# Designing a minibinder against a prophage protein

The target was a prophage protein from Gammaproteobacteria.

Target sequence: MISTLKFNELEKRVVALELALTSMQRKGSVPEGMALLTTLATEMGLSTCKAEELARNCGVMIVRHGNGHAVHEAKFREAALIIIKGAKRKYGSKYWYHPLIGKFTMSVRPQL

Starting binder sequence: SVNRAEYLVFEGDPDGAIRALERLARRVGRERVIREARRVIRDDGREEPELKRVFEEGIRRLQ

This is the structural model for those sequences.
């Protein structure tokens, strides 16, 4: 029979191992409140390049994360919707224009 | 960046676009604006001949 002290000590070791495993897995994870720029770009139908311009020109926090970038998700979504609502295109053209991000394409128009 | 000038070409205001390039050059320097304008011409000028023409004129004025 395992004593209460040995059980508690084993449980602490399991928790420590889980934290270490979580820390090792976290190399690819995004901090809370942030999202990968590539994920948000795809969702909004923007190129990654134009999504980065949007973030920088709208003052959205952007940081390096692995081989790419992460951005403040809520602020990026708010800025993107404002930009997309204010963007213009010529009738029949696939290209959109906005003063802050210039000429761009949208593969999917996001829900407003 | 030169995004505002690009937008003004789209809006049919080429003189405004050139003024925007000149204002930007006063803030960040002529050489940076020329470099960015040449990048836009390279990337978009084939499909946007008016953009190319206006940005080439803007570059000439900055030089």
């Amino acid at each position: 029979m395992i004593s209460t002290l040995k059980f508690n000590e084993l449980e602490k070791r399991v928790v420590a191992l889980e934290l270490a495993l979580t820390s090792m897995q976290r190399k690819g994870s995004v901090p809370e409140g942030m999202a990968l720029l590539t994920t948000l770009a795809t969702e909004m139908g923007l190129s990654t390049c134009k999504a980065e311009e949007l973030a920088r020109n709208c003052g959205v926090m952007i940081v390096r994360h692995g081989n790419g970038h992460a951005v403040h998700e809520a602020k990026f979504r708010e800025a993107a919707l404002i930009i997309i609502k204010g963007a213009k295109r010529k009738y029949g053209s696939k290209y959109w224009y906005h003063p802050l991000i210039g000429k761009f394409t949208m593969s999917v128009r996001p829900q407003l | 960046s030169v995004n505002r000038a690009e937008y003004l070409v789209f809006e049919g205001d080429p003189d405004g676009a050139i003024r925007a390039l000149e204002r930007l050059a006063r803030r960040v320097g002529r050489e940076r604006v020329i470099r960015e304008a040449r990048r836009v011409i390279r990337d978009d000028g084939r499909e946007e001949p008016e953009l190319k023409r206006v940005f080439e004129e803007g570059i000439r004025r900055l030089q």

All structures and binding outcomes here were predicted by a computer model, and none was measured.

## The binder's first helix

The first candidate, F10→N, gave a predicted loss against the starting design. It traded a large aromatic side chain in helix 1 for a small polar amide. The model could not place either binder reliably on the target, so no particular contact can account for the difference.

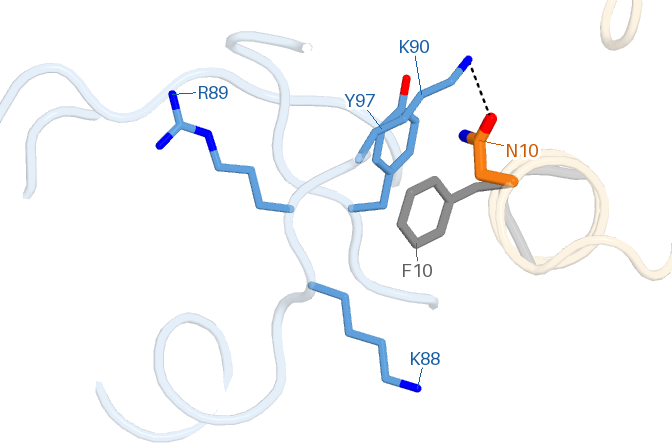
F10→N near target K88, R89, K90 and Y97, with the old side chain in gray, the new one in orange and target residues in blue. In every panel, a dashed line is a polar contact in that particular model; a bond that most other predictions lack is treated as absent in the text.

N3→W + E11→W also scored below the start. Tryptophan offers a broad surface for burial, but it needs room and a matching surface opposite. With the binding position still uncertain, the effects of the two substitutions could not be explained or separated.

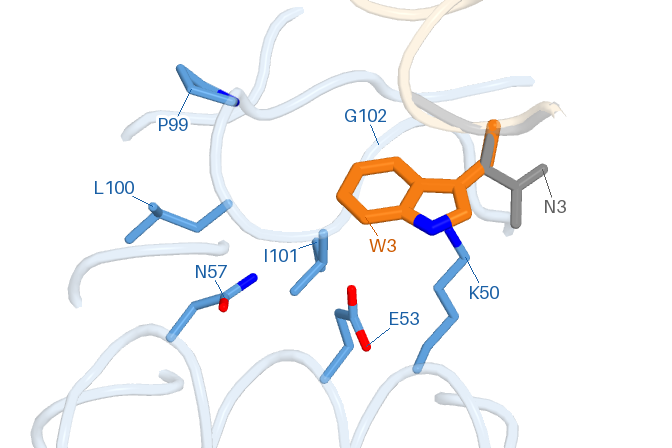
N3→W near target K50, E53, N57 and P99 to G102, with the old binder laid onto the new pose.

N3→Y + Y7→L was expected to reduce affinity. This pair added an aromatic ring near the binder's N-terminus and removed one a helical turn later. Again there was no dependable complex to interpret, and the starting sequence remained the working design.

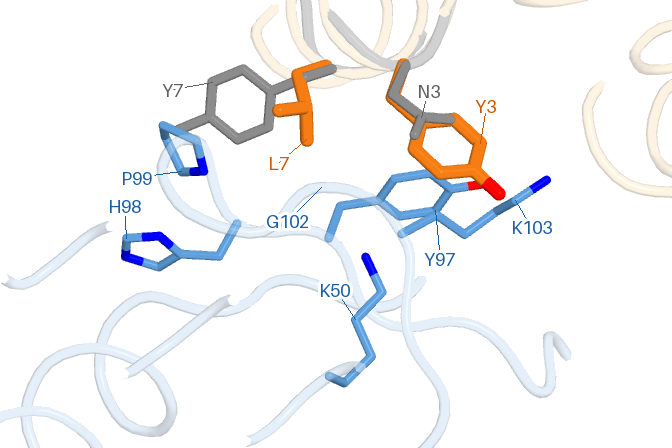
N3→Y + Y7→L near target K50, Y97, H98, P99, G102 and K103, with the old binder laid onto the new pose.

## The binder's fourth helix

L51→M produced a predicted gain and became the working design. The model now settled on a binding position, in which M51 only grazed target Y97. So light a contact hardly explains the result, although the more flexible methionine may have helped neighbouring side chains fit. Most of the interface came from binder helix 1, with acidic residues in helix 3 and the following loop gathered around target K103.

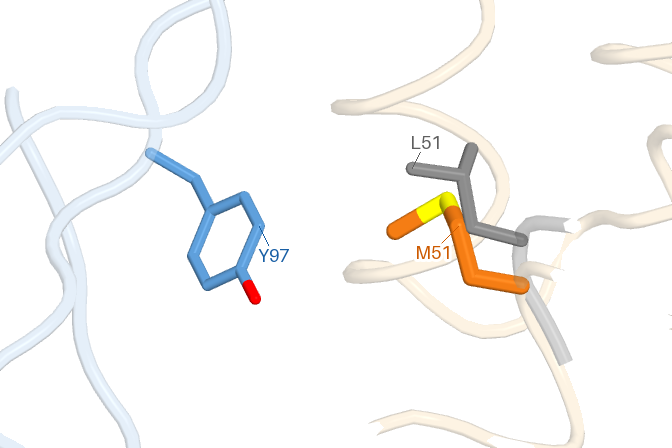
L51→M beside target Y97.

## Helix 1 opposite target K103

E6→A scored below the working design. The binder's glutamate had formed a hydrogen bond to the backbone of target K103, whereas alanine made no lasting contact with the target. A methyl group was probably too short to engage this part of the surface.

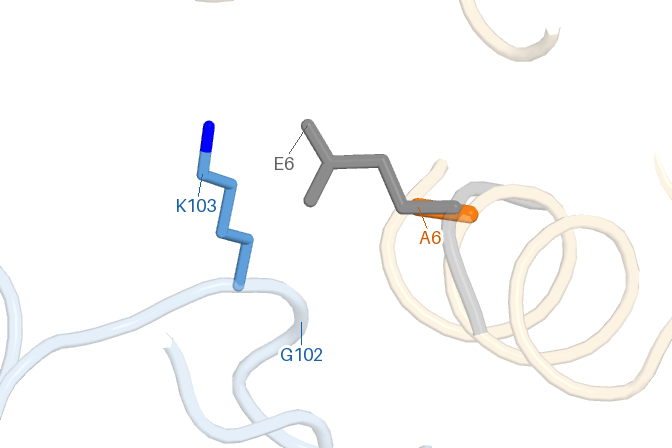
E6→A near target G102 and K103.

A predicted loss also followed E6→R. Arginine had the length that alanine lacked, but it gave up the backbone hydrogen bond and brought a positive charge close to target K50. Repulsion from that lysine plausibly added to the cost. Position 6 stayed as glutamate.

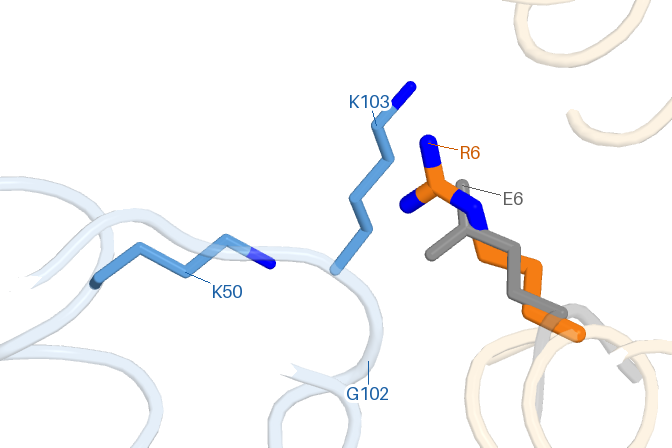
E6→R near target K50, G102 and K103.

## Helix 1 and the binder's acidic patch

F10→H + E48→R led to a large predicted loss. Binder F10 had rested against target K88, R89, K90 and Y97, where a phenyl ring can cover the aliphatic stems of basic side chains. In the loop, binder E48 had hydrogen-bonded to Y97 and formed a salt bridge while lying against K103. The candidate lost its well-defined binding position. Either a smaller, more polar ring or a positive charge beside K103 could have been responsible.

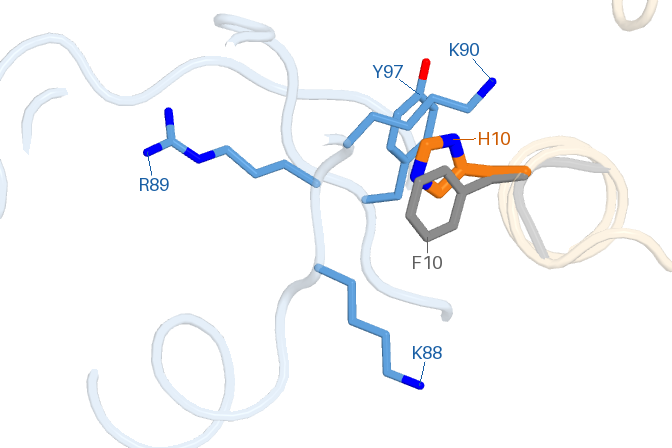
F10→H near target K88, R89, K90 and Y97, with the variant laid onto the earlier design's pose.

N3→D + E6→L scored far below the working design, and the complex became uncertain. Binder N3 had nestled against target L100, I101 and G102, forming hydrogen bonds with E53 and the L100 backbone. Aspartate is similar in shape, but it lacks the amide's hydrogen bond donor and would put a negative charge beside E53. Leucine, meanwhile, could not reproduce the bond from binder E6 to the K103 backbone. Both were plausible liabilities.

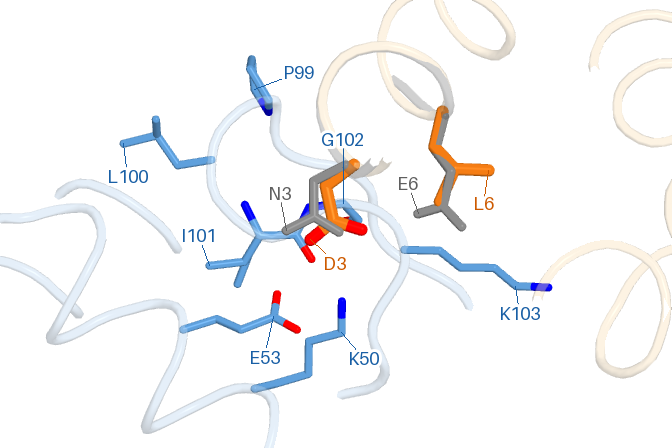
N3→D + E6→L near target K50, E53 and P99 to K103, with the variant laid onto the earlier design's pose.

R4→P + D44→R was expected to reduce affinity sharply. Binder R4 had only brushed target P99, while D44, in helix 3, had lain against target K103 and formed a salt bridge with it. The model could no longer place the binder reliably. Arginine at 44 would turn attraction into repulsion, and proline might disturb helix 1, but this candidate could not distinguish the two.

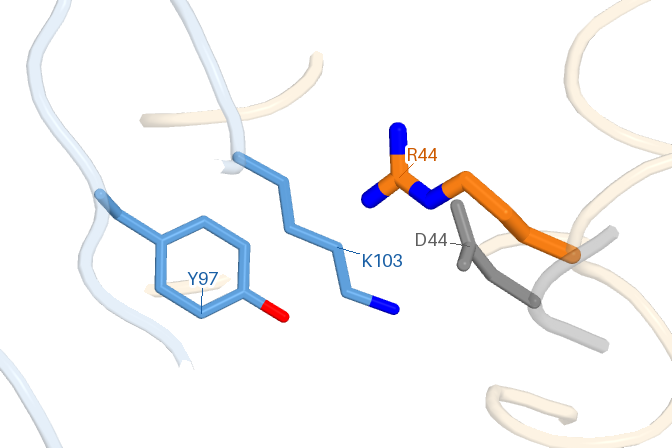
D44→R near target Y97 and K103.

F10→V + E11→D gave a predicted loss. The smaller valine still touched target K90 and Y97 but no longer reached K88 or R89. Aspartate kept the salt bridge that binder E11 had made with K88 and lay against that lysine.

The changes spread beyond the substituted positions. Binder Y7 gained contact with K88, and E48 gained a salt bridge with K90. However, binder N3 no longer sat snugly against L100, E6 lost its bond to the K103 backbone, and E48 lost its bond to Y97. Shortening two adjacent side chains may have shifted the binder's seating, and the pair was not kept.

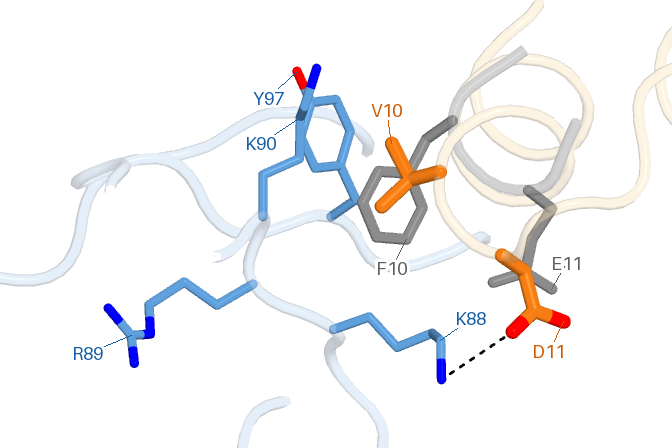
F10→V + E11→D near target K88, R89, K90 and Y97.

R4→E left the predicted affinity essentially unchanged. The faint contact with target P99 became a hydrogen bond between the two backbones. Since that bond does not involve the side chain, and reversing the charge made little difference, position 4 appeared fairly tolerant. The working design retained arginine.

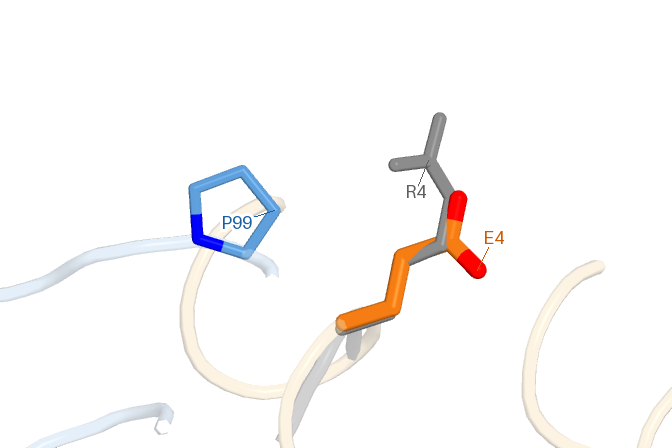
R4→E beside target P99.

D44→K caused a large predicted loss. Lysine replaced a salt-bridge partner of target K103 with a like charge, and the binding position became uncertain. This single substitution showed that a positive residue at 44 could be costly by itself, suggesting that the earlier R4→P + D44→R result need not have depended on proline.

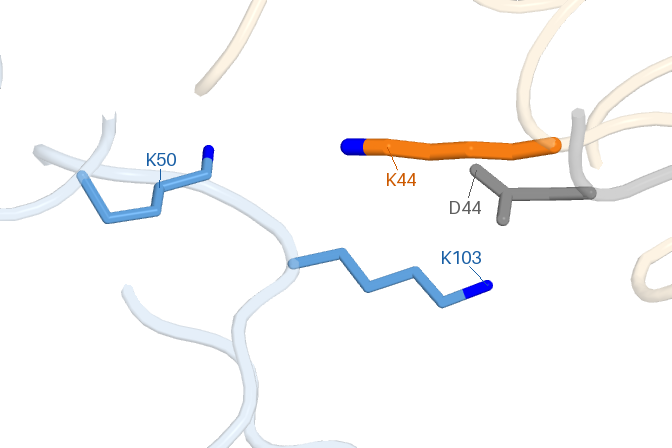
D44→K near target K50 and K103.

F10→Y + E48→R scored far below the working design, with no reliable complex. Tyrosine preserved the aromatic ring that had faced target K88 to K90 and Y97, while arginine again removed the acidic partner of K103. Two large losses sharing E48→R cast suspicion on that charge reversal. It was never tried alone, however, so a cost from tyrosine's added hydroxyl could not be excluded.

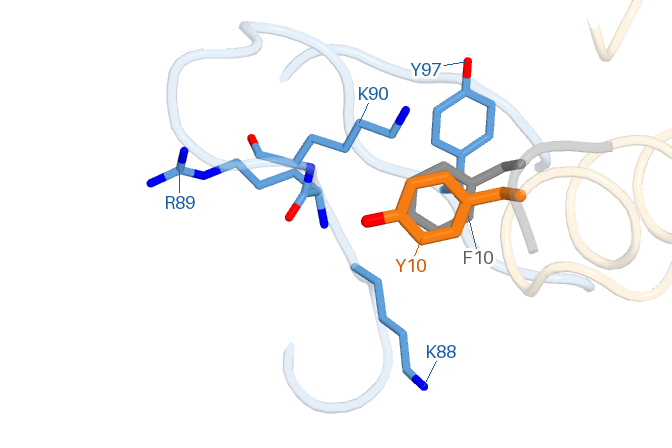
F10→Y near target K88, R89, K90 and Y97.

## The target-facing side of helix 1

F10→N + E11→D was expected to reduce affinity and was set aside. The model could not locate this binder with confidence, although it had done so with valine at 10 and the same aspartate at 11. The comparison suggested that a nonpolar side chain suits the surface formed by target K90 and Y97 better than a small amide does.

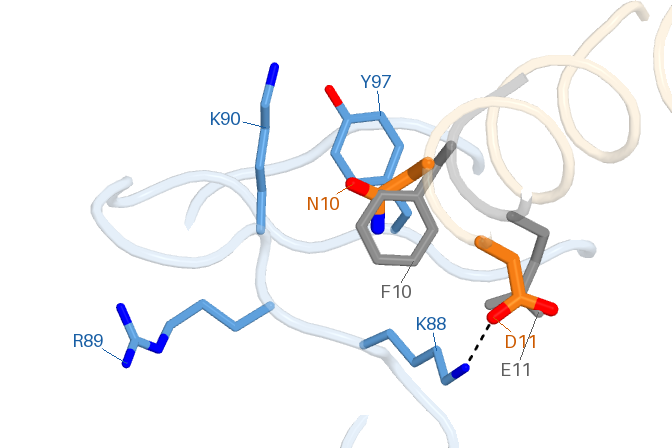
F10→N + E11→D near target K88, R89, K90 and Y97.

R4→E + E6→H brought a large predicted gain, and both substitutions entered the working design. Binder E4 again made the backbone hydrogen bond with target P99. H6 gave up glutamate's bond to the K103 backbone and instead laid its ring against target Y97 and K103. Nearby, binder E47 gained a salt bridge with K103, and E48 settled against Y97.

Because R4→E alone had been neutral, histidine was the likely source of the gain, though it may have needed E4 alongside it. A compact, largely uncharged ring could fit against the tyrosine and the lysine's stem without the repulsion suspected for arginine.

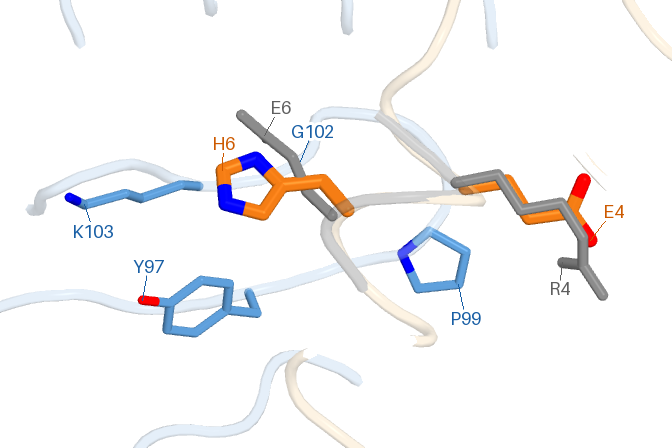
R4→E + E6→H near target Y97, P99, G102 and K103.

E11→V + R39→E scored above that working design and was carried forward. Binder V11 exchanged the salt bridge with target K88 for nonpolar contact with the same residue. An exposed salt bridge can be worth little because water competes for both charges. Position 39, in helix 3, had no steady target contact before or after, although glutamate there might favor a basic target surface from a distance. Neither substitution was tested alone, so the credit could not be assigned.

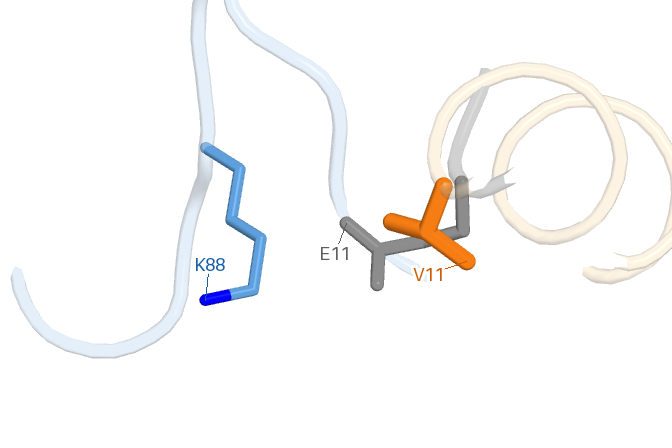
E11→V beside target K88.

Y7→I + E47→Q resulted in a large predicted loss and was not kept. Binder Y7 had spread across target Y97, H98 and P99, a surface that branched isoleucine would probably cover less well. Glutamine retained the length of binder E47 but lacked the charge for its salt bridge with K103. The complex became uncertain, and either change could have contributed.

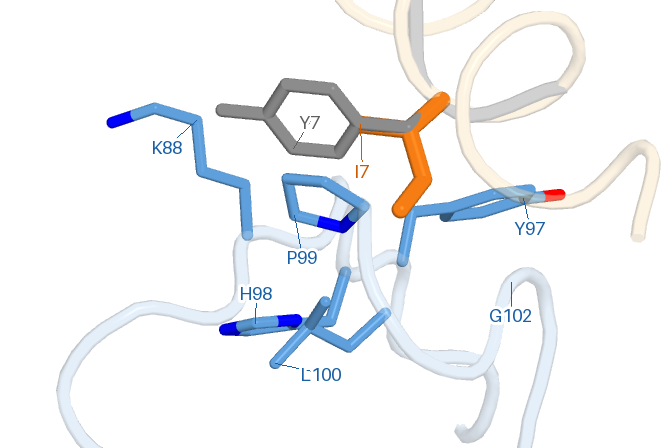
Y7→I near target K88, Y97, H98, P99, L100 and G102, with the variant laid onto the earlier design's pose.

## What the target wants from a binder

The best design carried R4→E + E6→H + E11→V + R39→E + L51→M. It scored far above the start and had a confidently modelled interface.

Final binder sequence: SVNEAHYLVFVGDPDGAIRALERLARRVGRERVIREAREVIRDDGREEPEMKRVFEEGIRRLQ

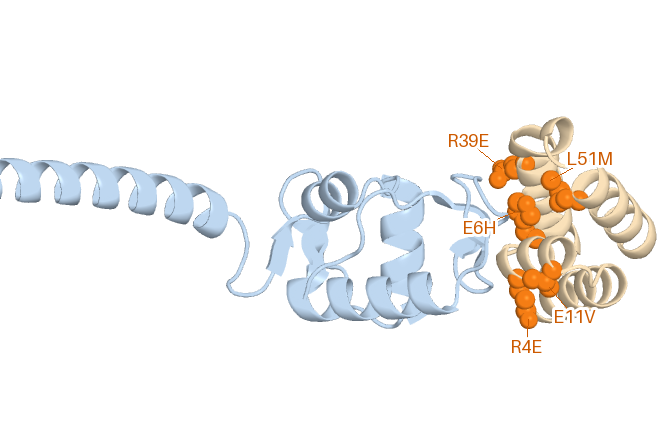
The whole final complex, with the target in pale blue, the binder in pale orange and side chains that differ from the start as orange spheres.

The predictions favored a row of rings along binder helix 1: histidine at 6 against target Y97 and K103, tyrosine at 7 across Y97 to P99, and phenylalanine at 10 against K88 to K90 and Y97. Asparagine at 3 supplied hydrogen bonds to target E53 and the L100 backbone. The case for N3 and Y7 was less direct, since each was changed only in pairs. Position 4 bonded through its backbone and accepted either charge, while valine at 11 could replace the salt bridge to K88, at least alongside E39. Methionine was preferred to leucine at 51, for reasons the contacts left unclear.

The predictions also favored acidic side chains at binder positions 44, 47 and 48, surrounding target K103, with the clearest evidence at 44. They argued against positive charge at 6 or 44, and probably at 48, and against shrinking the side chain at 6 to alanine or replacing the phenyl ring at 10 with a small polar group.